# Fitting a Minibinder to the Strands of SR1P

The surface this binder covers on SR1P, a GapA-binding peptide from Bacillaceae, is made of beta strands and their adjoining loops. Phenylalanines and valines form nonpolar patches there, interspersed with charged side chains.

Target sequence: MEANKKWLSIPKEIRSELINNVFCRNCSDVVAIESFTIEDNQFGIVLKGKCQQCGHAVARVIESE

Starting binder sequence: SYLINLLVNAVRNRKSKEEIGRILREIMERAVRHLSEKETKLIIYEIYRQFVENVSSDNIRRFMEVIFEVAKGAPPLEKTYTMFLIDILVEQ

Computed backbone of the complex, before any changes:
Amino acid sequence: MEANKKWLSIPKEIRSELINNVFCRNCSDVVAIESFTIEDNQFGIVLKGKCQQCGHAVARVIESE
Amino acid sequence: SYLINLLVNAVRNRKSKEEIGRILREIMERAVRHLSEKETKLIIYEIYRQFVENVSSDNIRRFMEVIFEVAKGAPPLEKTYTMFLIDILVEQ
């Protein structure tokens, strides 16, 4: 819940940039993330989902503050 | 490849975060200076693979703290690639 609120506080245009700039280790390239959940960790909030191109699990750490 | 081996061994042997950070920074600086974007992305994948194969979960977690600190001090392009490394290790 709190991680979700932090994510939604980011302007929509920035959120769009973030979801389209995720590194997929299977593709070895920058891809879009799909079907993601939002978590907290010690580094900030983390998007966890699937690579749009290949379906492999991917993550994106978004720094707090 | 030599620097990646040095990095892996430094983490496995629990060298200081400062020493590990210097090695990581040198890898990223050299990659950005001398390699294409495609080649740099392959270096990130190779670092990930070496760590998953050769480094314990506890040592990887300690390494992620170093990655985050290195990224904070890095120029924009190096920061981007350094953060990709933490992203794929967090996914693991």
């Amino acid at each position: 819940m709190e991680a979700n609120k932090k994510w939604l506080s980011i302007p929509k245009e920035i959120r769009s940039e973030l979801i389209n700039n995720v590194f997929c280790r299977n593709c070895s390239d920058v891809v879009a993330i799909e079907s993601f959940t939002i978590e907290d960790n010690q580094f900030g909030i983390v998007l966890k989902g699937k690579c749009q191109q290949c379906g492999h699990a991917v993550a994106r750490v978004i720094e707090s503050e | 490849s030599y620097l990646i081996n040095l990095l892996v061994n430094a983490v496995r042997n629990r060298k200081s975060k400062e020493e590990i950070g210097r090695i990581l920074r040198e890898i990223m600086e050299r990659a950005v200076r001398h390699l294409s974007e495609k080649e740099t992305k392959l270096i990130i994948y190779e670092i990930y693979r070496q760590f998953v194969e050769n480094v314990s979960s506890d040592n990887i977690r300690r390494f992620m703290e170093v990655i985050f600190e290195v990224a904070k001090g890095a120029p924009p392009l190096e920061k981007t690639y350094t953060m990709f490394l933490i992203d794929i290790l967090v996914e693991q």

The binder has 92 residues and meets the target with helices 3, 4 and 5. Every structure and binding effect described here comes from computation, not measurement. Each mutant carries substitutions in the binder and is compared with the running best, which at first is the starting design.

## 1. F84M, I86V and D87E

On helix 5, Phe84 rests on the target's Phe23 and Val30, Ile86 on its Phe43, and Asp87 on its Arg60, with a hydrogen bond to its Val61 backbone. What do three conservative substitutions do here?

Predicted affinity decreases, and the mutant has no reliable pose. This helix may depend on exact side-chain shape and length, though no single substitution can be blamed.

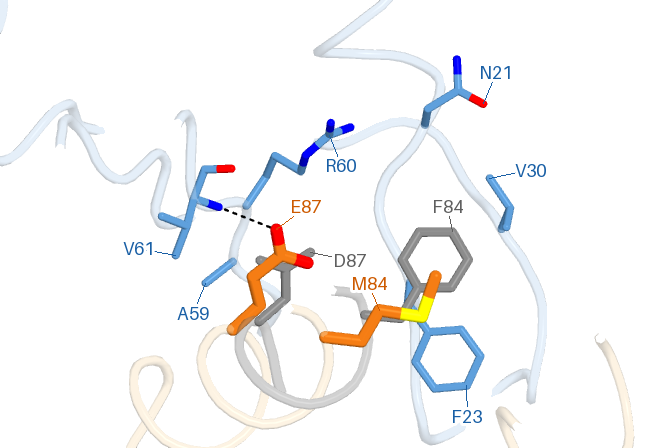
D87E and F84M near target Phe23, Val30, Arg60 and Val61, with old side chains gray, new ones orange and target residues blue. Each close-up shows one of several predicted models, with close polar atoms joined by dashes; the text follows the consensus of the predictions, so the two can differ.

## 2. Y45N

Tyr45, on helix 3, lies against the target's Arg25. What happens when a small amide replaces its ring?

The result is a large predicted gain. Asn45 still touches target Arg25 and adds hydrogen bonds to that residue's backbone and to target Ser28. A short polar side chain probably fits these partners where the ring could not. Y45N is carried forward.

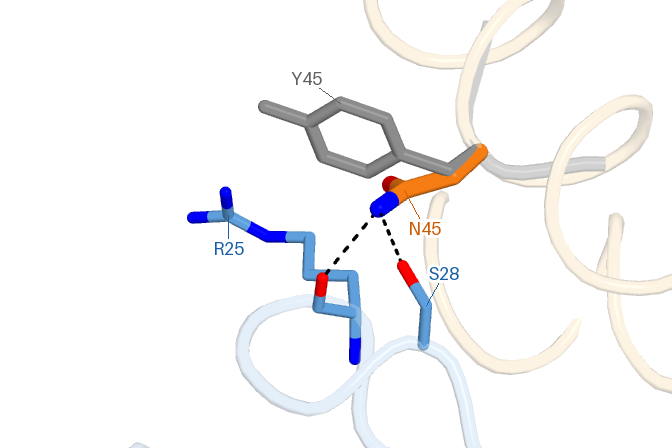
Y45N with target Arg25 and Ser28.

## 3. F84Y

Does it matter if the binder's Phe84, which covers the target's Phe23 and Val30, acquires a hydroxyl?

Predicted affinity is about the same, so Phe84 stays. Tyrosine keeps both contacts, suggesting that the ring does the work and the hydroxyl is simply tolerated.

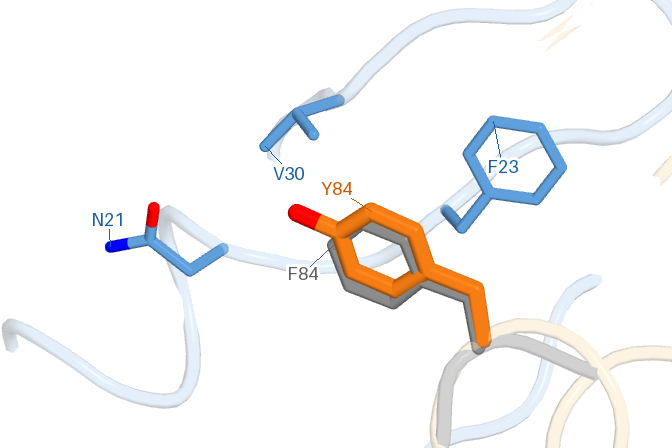
F84Y with target Asn21, Phe23 and Val30.

## 4. K72Y, K79I and I86W

Lys72 on helix 4 grazes the target's Glu63, while Lys79 on helix 5 forms a salt bridge with it. What if both lose their charge and the binder's Ile86, against target Phe43, becomes tryptophan?

The modelled interaction gets much weaker, with no dependable placement of the binder. Lost charge pairing, crowding by the tryptophan, or both could be responsible.

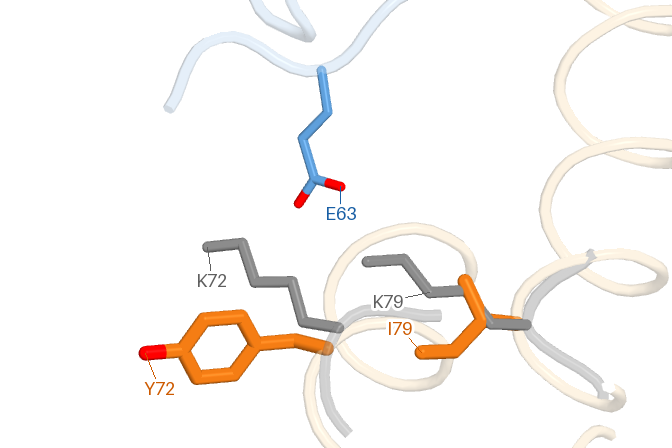
K72Y and K79I near target Glu63, with the mutant laid onto the earlier design's pose.

## 5. I44A

Ile44, on helix 3, only brushes the target's Phe23. How does trimming it to alanine play out?

It brings a large predicted loss, and the pose becomes uncertain. So light a contact does not explain this. Isoleucine may support the binder's own packing or position its neighbours at the interface.

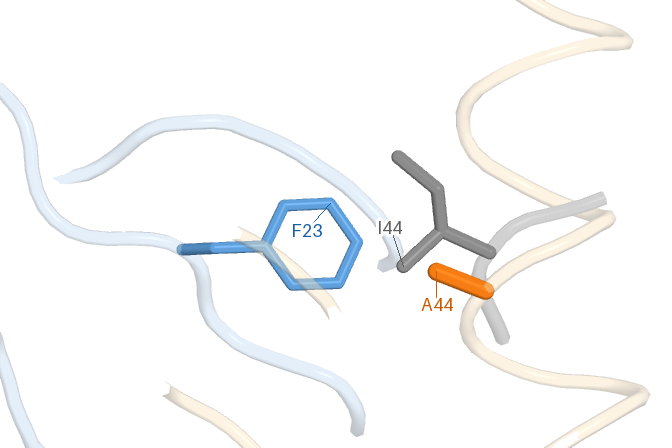
I44A beside target Phe23.

## 6. Y48W

Tyr48, also on helix 3, lies along the target's Arg25 and hydrogen-bonds to it. How does a larger aromatic ring compare?

The mutant underperforms in silico. Trp48 keeps the packing without the hydrogen bond, and the binder's Ile88 loses contact with target Arg25. The bulkier ring may disturb how that arginine sits.

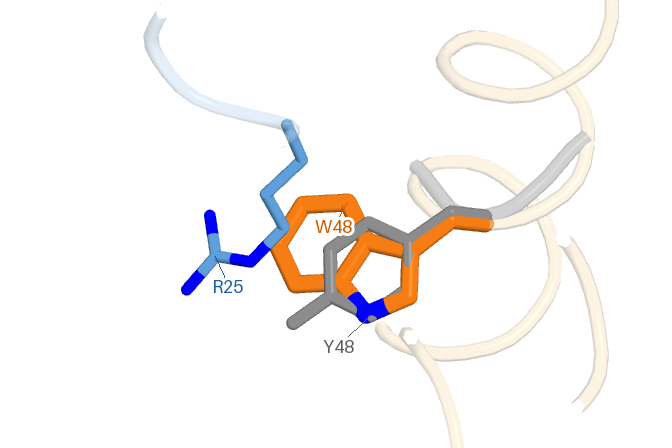
Y48W beside target Arg25.

## 7. Y48V

What if the same binder tyrosine, with its packing and hydrogen bond to target Arg25, gives way to a compact valine?

Predicted affinity decreases. Val48 touches the arginine but cannot hydrogen-bond through its side chain, and the salt bridge from the binder's Glu91 to that arginine disappears. Tyrosine seems to position target Arg25 better than either replacement.

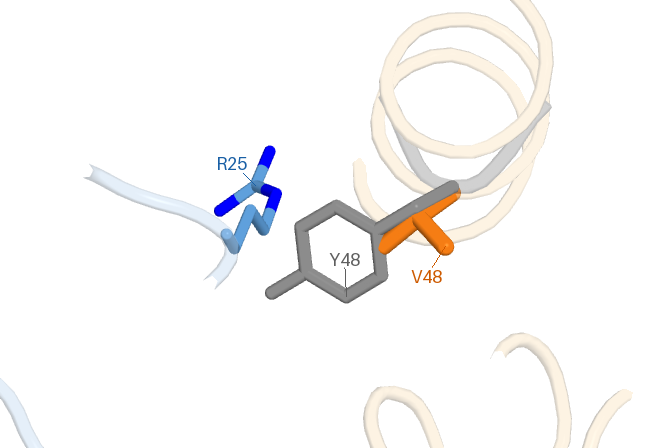
Y48V beside target Arg25.

## 8. E65K

Glu65, on helix 4, skims the target's Gln42 and Phe43. What does reversing its charge do?

The modelled interaction is essentially unchanged, and the substitution is not kept. Lys65 makes the same faint contacts, and neither partner is charged, which may explain the indifference.

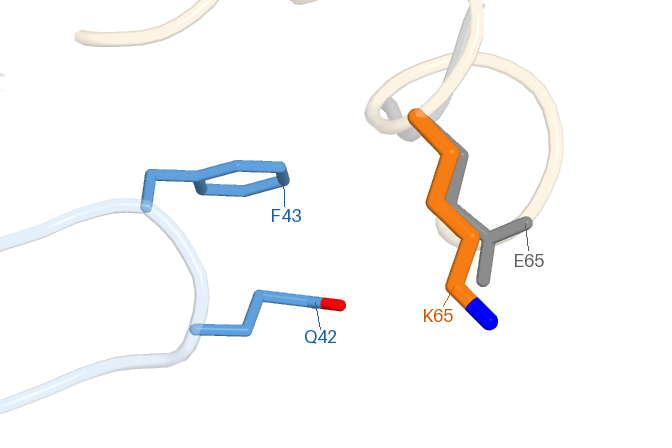
E65K with target Gln42 and Phe43.

## 9. M64E

Met64, on helix 4, leans on the target's Phe43. How does a charged glutamate fare in its place?

Predicted affinity increases, and M64E joins the running best. Glu64 still meets the ring, presumably through its methylene groups. Elsewhere, the binder's Val90 gains a backbone hydrogen bond to target Lys48, while its Glu91 leaves target Ala57. A small shift in docking may be involved, since the local contact does not explain the gain.

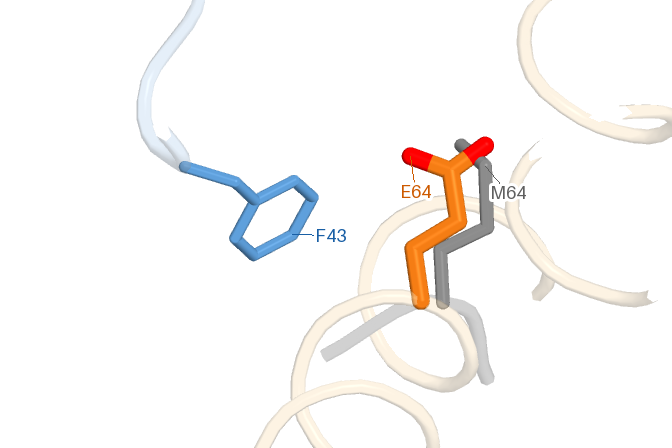
M64E beside target Phe43.

## 10. K41F, I86L and E91L

Lys41, on helix 3, touches the target's Phe23 and pairs with its Asp29. On helix 5, Ile86 meets target Phe43, and Glu91 forms a salt bridge to target Arg25 while resting on target Val58 and Ala59. What comes of a phenylalanine and two leucines here?

A large predicted loss follows, with no trustworthy pose. The substitutions remove two salt bridges and add a bulky ring, but this mutant cannot separate those effects.

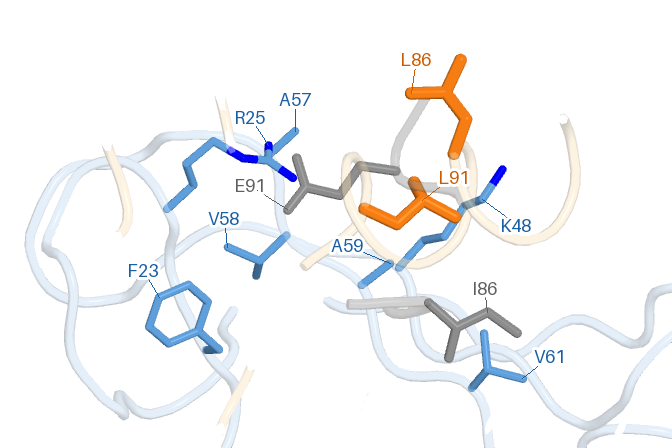
E91L and I86L with target residues including Arg25, Val58, Ala59 and Val61.

## 11. F68Q

Phe68, on helix 4, spans the target's Phe43 and Glu63. What changes with glutamine?

The modelled interaction gets weaker. Gln68 retains only target Phe43. The binder's Asp87 also loses contact with target Ala59, although its Gln92 gains a backbone hydrogen bond to target Lys48. A broad ring probably covers this patch better than a flexible amide.

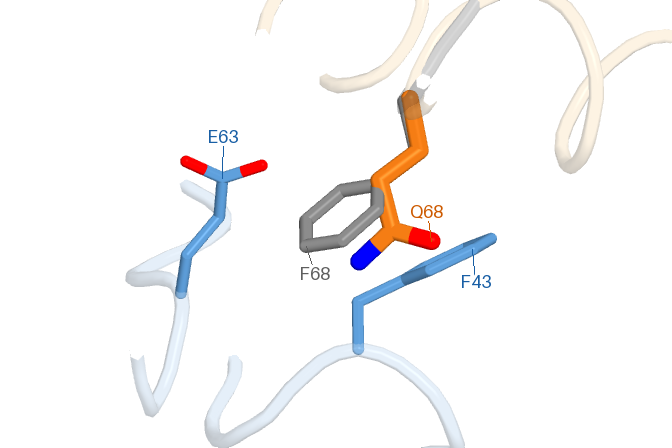
F68Q with target Phe43 and Glu63.

## 12. E64L, D87V and I88Q

The binder's Glu64 touches target Phe43. Its Asp87 meets target Ala59 and Arg60 and hydrogen-bonds to the target's Val61 backbone, while its Ile88 sits on target Phe23 and Arg25. What if the acids become nonpolar and the isoleucine polar?

Predicted affinity decreases sharply, and the complex cannot be modelled with confidence. Valine cannot replace aspartate's hydrogen bond, and glutamine may suit the aromatic patch poorly, but their shares in the loss are unknown.

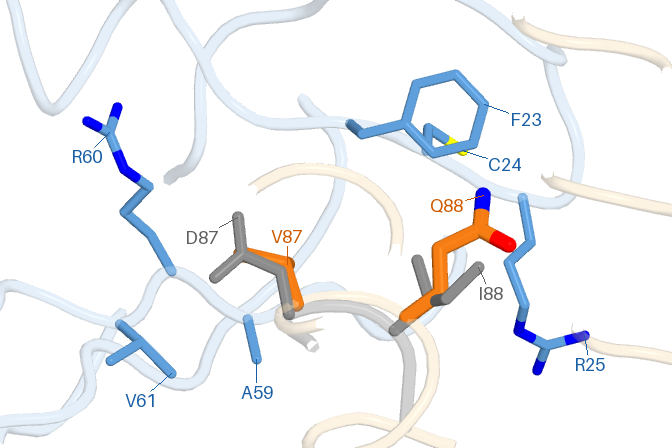
D87V and I88Q near target Phe23, Arg25, Arg60 and Val61, with the mutant laid onto the earlier design's pose.

## 13. E64M, I86L and E91L

The binder's Glu64 and Ile86 both contact target Phe43, and its Glu91 pairs with target Arg25 while touching target Val58 and Ala59. What happens when methionine returns alongside two leucines?

This mutant outperforms the running best in silico, and all three substitutions are carried forward. Met64 and Leu86 keep target Phe43, and Leu86 also reaches target Val61. Leu91 gives up the salt bridge but lies across the target's Lys48, Ala57, Val58 and Ala59. The backbone hydrogen bond from binder Val90 is lost.

Broader nonpolar packing plausibly outweighs the lost polar bonds, though neither leucine is tested alone. Both appear in mutant 10, so its predicted loss may stem from Phe41 or from combining them with Glu64.

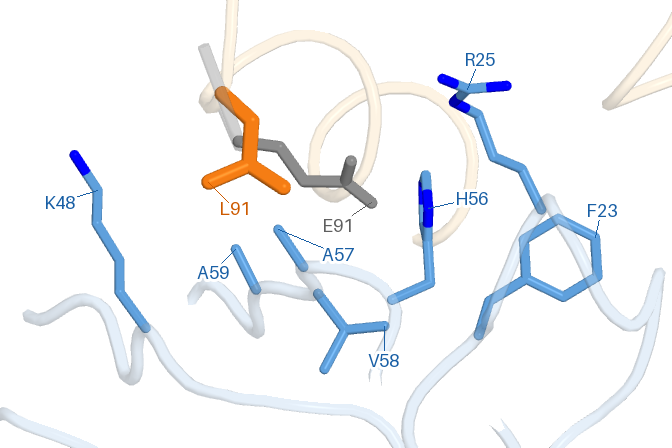
E91L with target residues including Arg25, Lys48, Ala57, Val58 and Ala59.

## 14. M28I, R30E and K38S

Met28 and Arg30 on helix 2, and Lys38 on helix 3, make no lasting contact with the target. Does changing all three register?

Predicted affinity holds roughly level, and the running best stands. The new side chains also stay clear of the target, the likely reason they matter little.

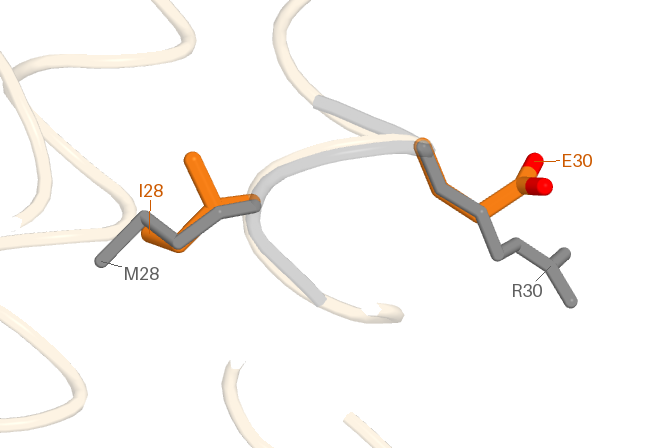
M28I and R30E, with no target residue close enough to be drawn.

## 15. K79H

The binder's Lys79 forms a salt bridge with the target's Glu63. How does histidine compare?

The two perform about equally in silico, and Lys79 remains. His79 hydrogen-bonds to the same glutamate, so one polar contact apparently stands in for another.

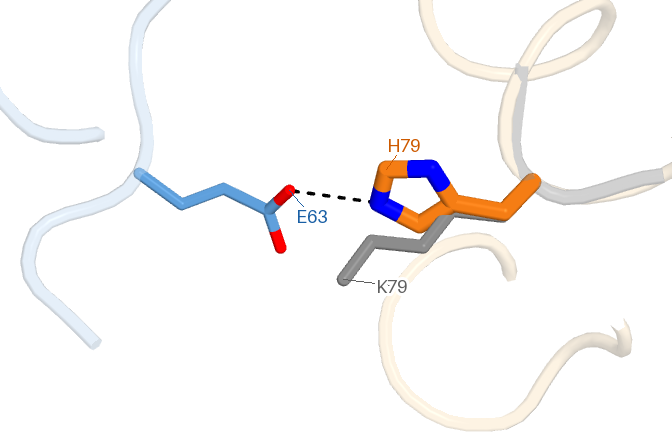
K79H beside target Glu63.

## 16. K41L

The binder's Lys41 offers its hydrocarbon stem to target Phe23 and its charge to target Asp29. What does an uncharged leucine do?

There is no clear predicted gain or loss, so Lys41 is retained. Leu41 touches both residues, which suggests the salt bridge is dispensable. Nearby, binder Asn45 gains a hydrogen bond to the target's Arg25 side chain, but loses those to the Arg25 backbone and Ser28, along with its contact with target Phe23.

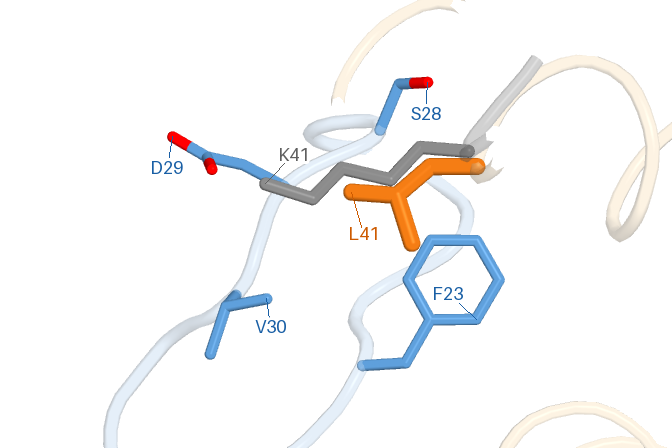
K41L with target Phe23, Ser28, Asp29 and Val30.

## 17. N45Y, Y48Q and L91F

The binder's Asn45 touches the target's Phe23 and Arg25 and hydrogen-bonds to its Arg25 backbone and Ser28. Binder Tyr48 also rests on that arginine, and Leu91 covers target Lys48 and Ala57 through Ala59. What results from replacing all three?

The mutant underperforms heavily in silico and has no convincing pose. Undoing Y45N is a likely contributor, given mutant 2, but the other substitutions may add to the cost.

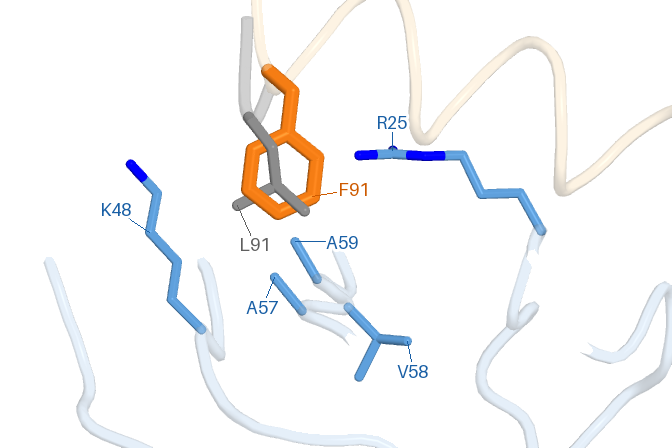
L91F with target Arg25, Lys48, Ala57, Val58 and Ala59.

## 18. R33K

Arg33, on helix 2, has no consistent partner on the target. Does lysine make a difference?

Predicted affinity hardly moves, and Arg33 stays. Lysine preserves the charge and likewise finds no partner, so the interface is probably undisturbed.

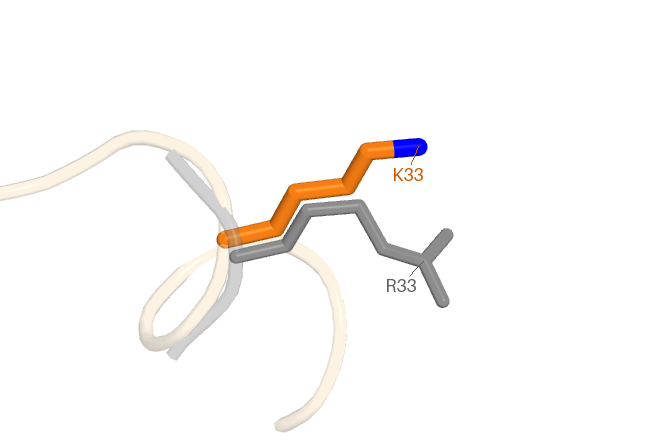
R33K, with no target residue near enough to be drawn.

## 19. I88Y

Ile88, on helix 5, nestles against the target's Phe23 and Arg25. What happens with the longer reach of tyrosine?

The modelled interaction gets far weaker. Tyr88 keeps both partners, adds target Cys24 and hydrogen-bonds to the backbones of target Arg25 and Ala57. However, the binder's Ile44 and Asn45 both lose target Phe23. The ring may push helix 3 away, costing more than its own contacts bring.

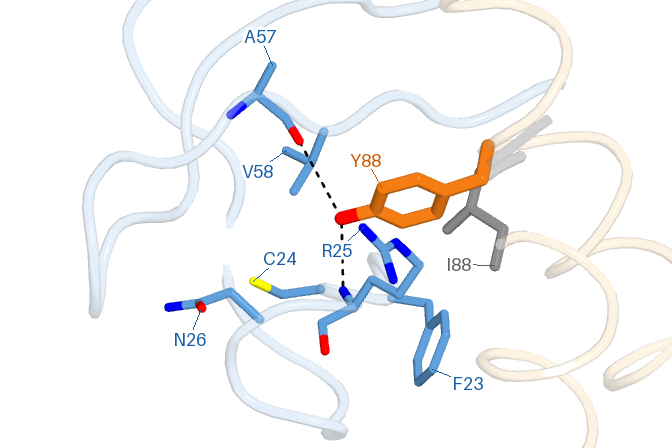
I88Y with target residues including Phe23, Cys24, Arg25 and Ala57.

## What the predictions favor

The best design overall is mutant 13, a large predicted gain over the start. It differs by Y45N, I86L and E91L, with position 64 back at methionine.

Final binder sequence: SYLINLLVNAVRNRKSKEEIGRILREIMERAVRHLSEKETKLIINEIYRQFVENVSSDNIRRFMEVIFEVAKGAPPLEKTYTMFLLDILVLQ

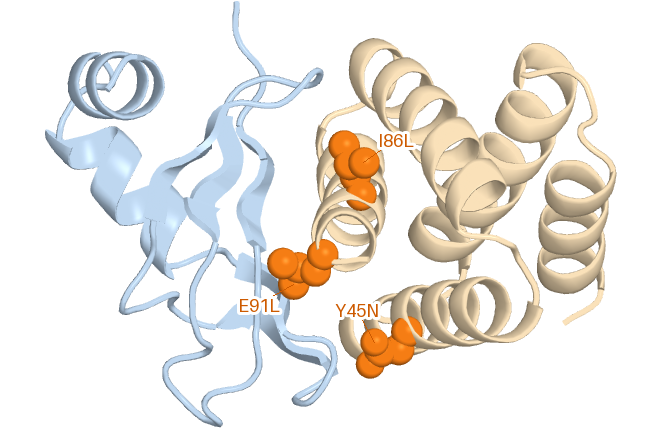
The whole final complex, with the target pale blue, the binder pale orange and side chains that differ from the start as orange spheres.

Around the target's Phe23 and Arg25, the predictions favor a close fit. The clearest preference is asparagine at binder position 45, where it can hydrogen-bond to the target's Arg25 backbone and Ser28. The binder's Ile44, Tyr48 and Ile88 and an aromatic ring at 84 complete this patch, while position 41 accepts lysine or leucine.

Along the target's Ala57 to Val61, the favored design places Met83, leucines at 86 and 91, and Asp87 with its hydrogen bond to the target backbone. Toward the target's Phe43 and Glu63, it uses Phe68 and a polar partner at 79, either lysine or histidine. Methionine and glutamate can both pack at binder position 64.

The predictions argue against shrinking the binder's Ile44, putting a large ring at 88, exchanging Tyr48 for tryptophan or valine, or trading Phe68 for an amide. The substitutions tried away from the interface offer little. In these models, SR1P favors side chains that fit their own patch while leaving their neighbours' packing intact.